# A minibinder on cyclic pyranopterin monophosphate synthase

The surface we examined on cyclic pyranopterin monophosphate synthase was mostly helical, mixing charged and hydrophobic side chains beside a short strand. An 83-residue binder covered it, chiefly with its first and third helices. All structures and outcomes came from computation, not experiment.

Target: MPPRLTHLDDHGACRMVDVGGKEPTARRAVATAVVRMASETLGLIRSGDAAKGDVLSAARLAGVMAAKKTADLIPLCHPLGLDAVQVDFHFQEPDALTIEACASVHARTGVEMEAMTAAAISALTVYDMVKAVDRGVVIEHVRLEAKSGGRSGDWRRDHAD

Starting binder: MKTLEEVIDDAAEKFTKGNFDKKVAEEIIKQFKEVGKNLSASQKRLVLRILQKLASNEDLSKEAREEFLEFAEYFAKEMEKEQ

Predicted starting complex, target first:
Amino acid sequence: MPPRLTHLDDHGACRMVDVGGKEPTARRAVATAVVRMASETLGLIRSGDAAKGDVLSAARLAGVMAAKKTADLIPLCHPLGLDAVQVDFHFQEPDALTIEACASVHARTGVEMEAMTAAAISALTVYDMVKAVDRGVVIEHVRLEAKSGGRSGDWRRDHAD
Amino acid sequence: MKTLEEVIDDAAEKFTKGNFDKKVAEEIIKQFKEVGKNLSASQKRLVLRILQKLASNEDLSKEAREEFLEFAEYFAKEMEKEQ
Repeated sequence: MPPRLTHLDDHGACRMVDVGGKEPTARRAVATAVVRMASETLGLIRSGDAAKGDVLSAARLAGVMAAKKTADLIPLCHPLGLDAVQVDFHFQEPDALTIEACASVHARTGVEMEAMTAAAISALTVYDMVKAVDRGVVIEHVRLEAKSGGRSGDWRRDHAD
Repeated sequence: MKTLEEVIDDAAEKFTKGNFDKKVAEEIIKQFKEVGKNLSASQKRLVLRILQKLASNEDLSKEAREEFLEFAEYFAKEMEKEQ
């Protein structure tokens, strides 16, 4: 049906059909969280001990579910139908776990908050699962690392810091 | 045979794709049943919490939620017998 420029008013002027606001585009965001803990605690997560072997899987599932619930948690976010959410883990020896969350959508808005929520809730799930053996666990940051798509263009965190 | 980690990761992957319907729920439940024979007490508690979260998650179809609710109730009763 586009273009819709063929409609003329009674005075012969062409009226542009307003095609609406933003068009859906591919949008992607990457966020991280860093979870600092005792080196012994990180070792338990890595070893796959039956009591601890499922920490990463539980945190991944929690993060994926939370990303889809971001609008329920963050009042100014609107619901989005995400195309993908991935949560990955990187051991930062001797005493930290980096959680990397990537969200993507074909939509009119970006997915920065969804990626951030996935990373944050994954980090909280790691905390919850190890708190009985390590009360000193700290989530040192949750931050956006990169985004792509949309009218504001691409952005990437400067690693020089 | 899949590990519990692999079953949970498979559920997360299917959740990401959307269209988590009754057939997908039945497949995931079959996998939980297969690993459930060899789980520790802490792993069983984790599984129950996951099943309960899936049973209440409206991103799943009503039929999928009902499958997880029924299995969660069964799994909880089996855990109580083991105490």

## Round 1: p.Leu4Phe/p.Asp9Gln/p.Asn57Leu/p.Asp59Glu

Compared with the starting binder, p.Leu4Phe/p.Asp9Gln/p.Asn57Leu/p.Asp59Glu produced much looser predicted binding. No reliable complex emerged. Neutral glutamine could not have kept the salt bridge from binder Asp9 to target Arg60, but four simultaneous substitutions left the cause open.

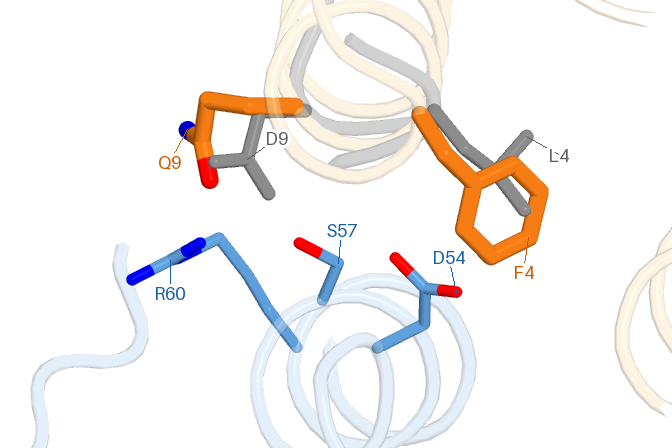
Here p.Asp9Gln and p.Leu4Phe are overlaid on the earlier pose near target Asp54, Ser57 and Arg60, with old side chains gray, new ones orange and target residues blue. These views use one predicted model apiece and draw its polar contacts as dashes; the description keeps to bonds found in a majority of the models.

## Round 2: p.Glu5Ser

Next came p.Glu5Ser, and predicted binding improved greatly. Serine kept this first-helix position's backbone hydrogen bond to target Ser57 and added hydrogen bonds to Asp54 and the Gly53 backbone. A small hydroxyl probably suited that acidic neighborhood better than another negative charge. We carried it forward.

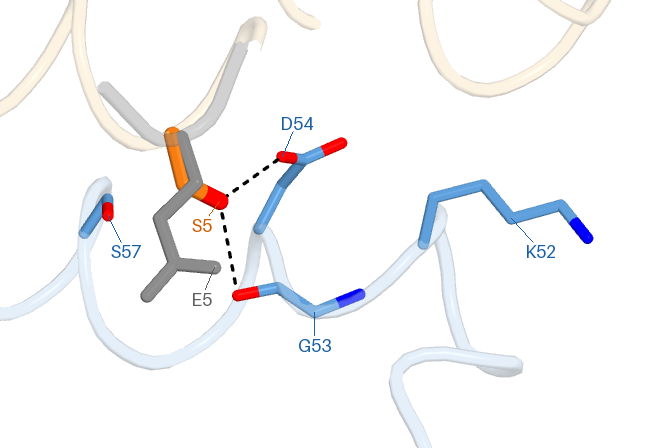
The p.Glu5Ser site is shown with target Gly53, Asp54 and Ser57.

## Round 3: p.Ala11Val/p.Ile50Arg

For p.Ala11Val/p.Ile50Arg, the predicted result was a large loss relative to the best design so far. Binder Ile50 had rested against target Leu61, which Ala11 only grazed. A charge may have been unwelcome beside that leucine, though the variant could not be placed reliably.

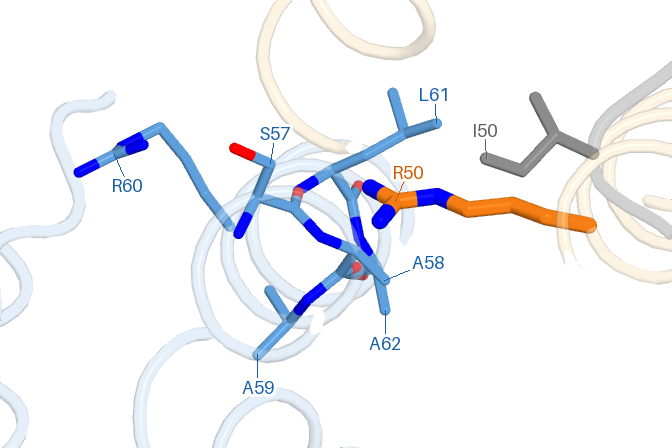
Here p.Ile50Arg is overlaid on the earlier pose around target Leu61.

## Round 4: p.Asn57Glu

The computed effect of p.Asn57Glu was strongly negative, even though this loop residue gained contact with target Met65 and a salt bridge to Lys69. Elsewhere, binder Lys53 and Glu58 approached like charges, target Lys69 and Asp72 respectively. Binder Phe15 lost target Val64, and Thr16 lost its hydrogen bond to Lys68. Those costs apparently outweighed the bridge.

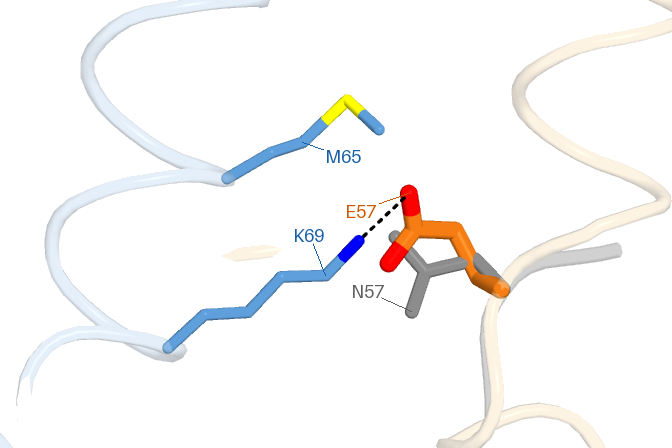
The p.Asn57Glu site is shown with target Met65 and Lys69.

## Round 5: p.Glu58Asp/p.Glu80Asp

The binder with p.Glu58Asp/p.Glu80Asp was a stronger predicted hit than the best design so far. Its loop residues Asp58 and Asp59 both gained salt bridges to target Lys69, while position 80, in the fourth helix, still made no lasting contact. The loop was the likelier explanation, though untested alone. Both substitutions stayed.

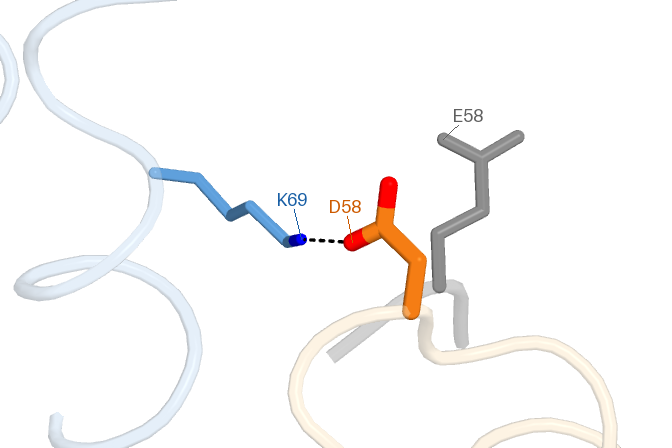
The p.Glu58Asp site is shown with target Lys69.

## Round 6: p.Leu4Gln/p.Ile8Val/p.Ser42Asp/p.Lys53Arg

The consequence of p.Leu4Gln/p.Ile8Val/p.Ser42Asp/p.Lys53Arg was greatly weakened predicted binding, without a dependable pose. Binder Leu4 had leaned on target Asp54, and Ile8 on Ser57 and Leu61. Making one polar and the other shorter may have eroded that packing.

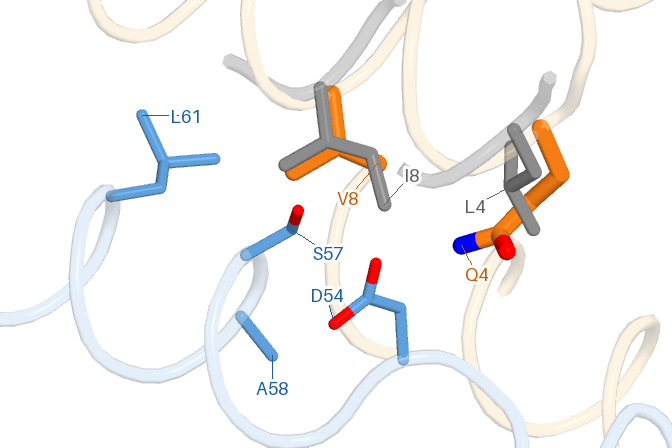
Here p.Ile8Val and p.Leu4Gln appear with target Asp54, Ser57 and Leu61.

## Round 7: p.Leu4Arg/p.Ile8Leu/p.Ala12Tyr/p.Gln43Thr

Against the best design so far, p.Leu4Arg/p.Ile8Leu/p.Ala12Tyr/p.Gln43Thr gave much looser modelled binding and no trustworthy complex. Tyrosine may have crowded target Leu61, where binder Ala12 had fitted. Threonine may have been too short to replace binder Gln43's hydrogen bonds to target Asp54 and the Ala50 backbone.

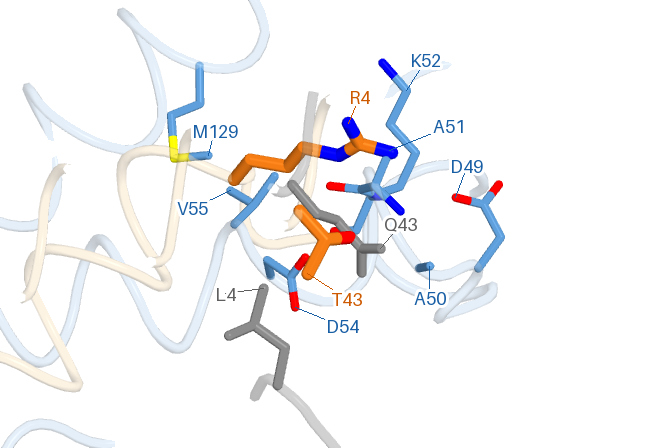
Here p.Gln43Thr and p.Leu4Arg are overlaid on the earlier pose near target Ala50, Ala51 and Asp54.

## Round 8: p.Phe15Tyr/p.Thr16Phe/p.Ile50Leu/p.Asp58Gly

With p.Phe15Tyr/p.Thr16Phe/p.Ile50Leu/p.Asp58Gly, predicted binding worsened. Binder Tyr15 kept the old contacts, and Phe16 spread across target Val64, Lys68 and Leu82 through Val85. However, binder Leu50 only brushed target Leu61, and Gly58 gave up the Lys69 bridge. The wider contact apparently did not compensate.

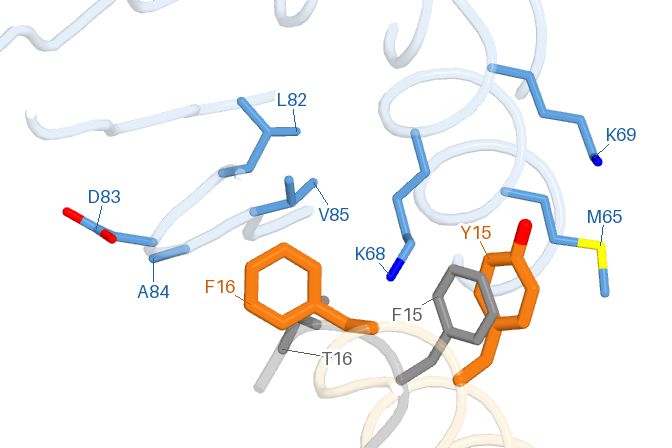
Here p.Thr16Phe and p.Phe15Tyr appear with target Met65, Lys68 and Leu82 through Val85.

## Round 9: p.Asp9Leu

For p.Asp9Leu, the prediction was a large loss. Leucine still lay against target Arg60, but the salt bridge to it and the hydrogen bond to Ser57 disappeared. This lone substitution suggested that the carboxylate mattered, beyond simply filling space.

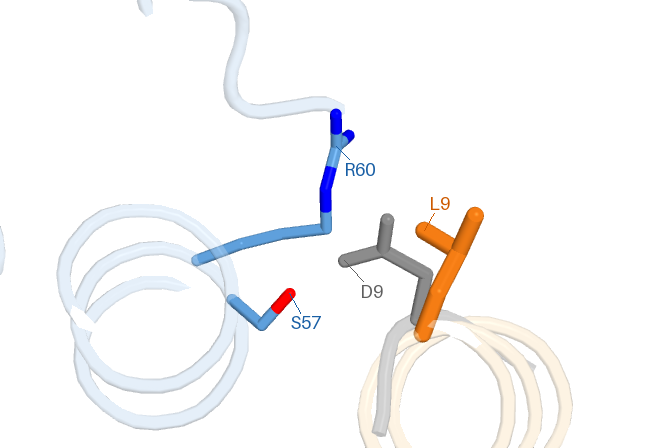
The p.Asp9Leu site is shown with target Ser57 and Arg60.

## Round 10: p.Leu4Ile/p.Thr16Pro/p.Leu46Ile/p.Asp59Glu

The predicted effect of p.Leu4Ile/p.Thr16Pro/p.Leu46Ile/p.Asp59Glu was sharply negative, and the pose was uncertain. Proline, lacking a backbone amide hydrogen, may have distorted the first helix near target Val85. Altering binder Leu46, which had touched target Asp54 and Met129, could also have contributed.

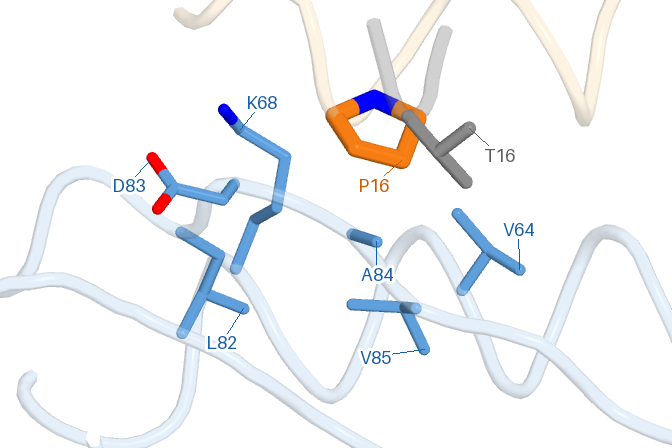
The p.Thr16Pro site is shown with target Lys68, Ala84 and Val85.

## Round 11: p.Ile50Val

The binder with p.Ile50Val was a far weaker predicted hit. Valine still met target Leu61, so the contacts did not explain the drop. Perhaps the missing carbon loosened the fit of the third helix.

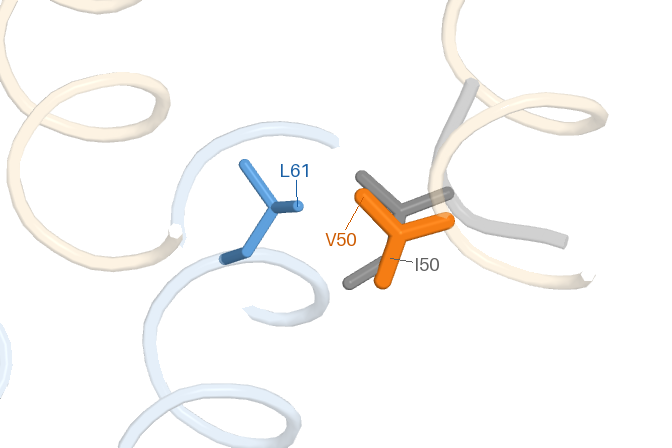
The p.Ile50Val site is shown with target Leu61.

## Round 12: p.Ile8Gln

The consequence of p.Ile8Gln was severely weakened computed binding. Glutamine kept target Ser57 but lost Leu61. Binder Leu4 and Gln43 lost their interactions with target Asp54, and Ser5 its bond to Gly53, although Ser5 and Ser42 gained other contacts. A polar amide seemed to unsettle the whole patch.

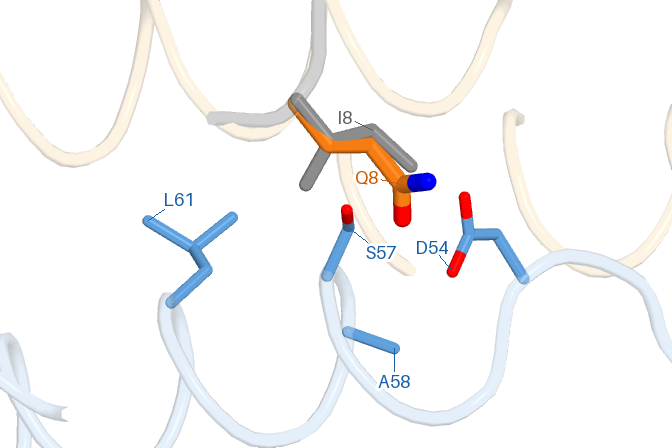
The p.Ile8Gln site is shown with target Asp54, Ser57 and Leu61.

## Round 13: p.Asp9Arg/p.Thr16Asn/p.Gly18Trp/p.Asp58Tyr

Relative to the best design so far, p.Asp9Arg/p.Thr16Asn/p.Gly18Trp/p.Asp58Tyr produced far looser predicted binding. Binder Asn16 gained hydrogen bonds to target Lys68 and Val85, while Trp18 found no stable partner. Binder Arg9 and Tyr58 forfeited the bridges to target Arg60 and Lys69, plausibly the greater cost.

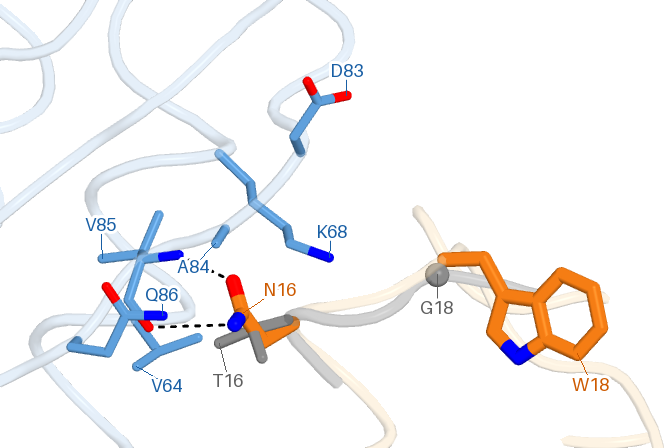
Here p.Thr16Asn and p.Gly18Trp appear with target Lys68, Ala84 and Val85.

## Round 14: p.Ile8Leu

With p.Ile8Leu, predicted binding held about level. Like glutamine, leucine kept target Ser57 and lost Leu61, and binder Leu46 also slipped off target Asp54. Hydrophobic character at position 8 therefore seemed more important than that particular Leu61 contact. Isoleucine stayed.

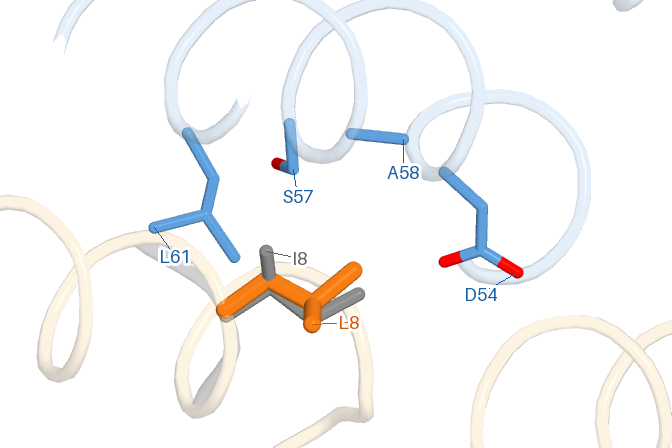
The p.Ile8Leu site is shown with target Ser57 and Leu61.

## Round 15: p.Phe15Val/p.Thr16Ser/p.Lys17Ala/p.Ser42Gly

For p.Phe15Val/p.Thr16Ser/p.Lys17Ala/p.Ser42Gly, the predicted result was a gain over the best design so far. Binder Val15 kept target Val64 and its backbone bond to Lys68 but shed its other packing. Binder Ser16 hydrogen-bonded to target Lys68 and the Val85 backbone, Ala17 grazed Lys68, and Gly42 made no lasting contact. Both Lys69 bridges vanished as binder Asp59 settled against target Lys68. Smaller side chains may have seated the helix end better, but none earned individual credit. We kept all four.

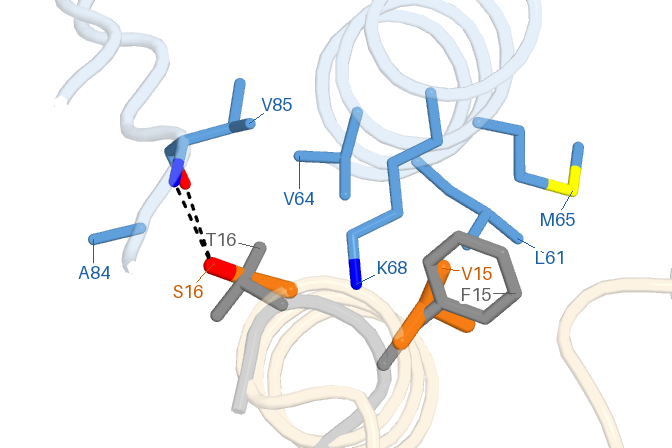
Here p.Thr16Ser and p.Phe15Val appear with target Val64, Lys68 and Val85.

## What this target wants

Round 15 gave the best design overall, combining p.Glu5Ser/p.Phe15Val/p.Thr16Ser/p.Lys17Ala/p.Ser42Gly/p.Glu58Asp/p.Glu80Asp. Its modelled interface was confident, and its predicted binding far exceeded the starting binder's.

Final binder: MKTLSEVIDDAAEKVSAGNFDKKVAEEIIKQFKEVGKNLSAGQKRLVLRILQKLASNDDLSKEAREEFLEFAEYFAKEMDKEQ

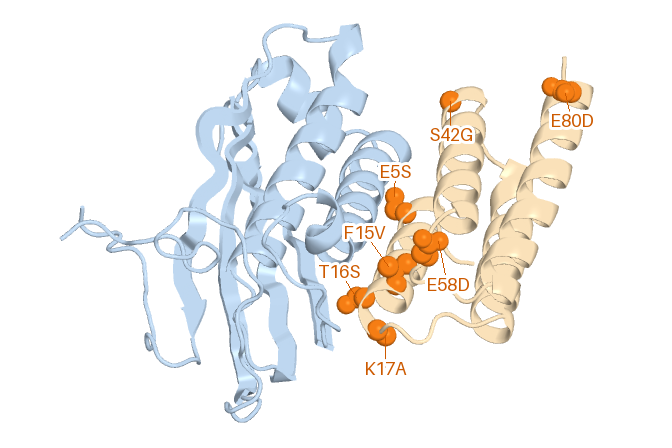
The final complex shows the target in pale blue, the binder in pale orange and side chains differing from the start as orange spheres.

The predictions favored binder Ser5 beside target Gly53 and Asp54, Asp9 facing Ser57 and Arg60, isoleucine or leucine at position 8, and Ile50 against Leu61. Binder Leu4, Gln43 and Leu46 around target Asp54, and Ala12 by Leu61, persisted but were never tested singly. Small residues at binder positions 15 and 16, near target Val64, Lys68 and Val85, were favored as part of a group, and the Lys69 bridges appeared dispensable.

The predictions argued against removing the binder's charge at position 9, making position 8 polar, shortening Ile50, or placing glutamate at 57, where a new salt bridge came with disruption elsewhere.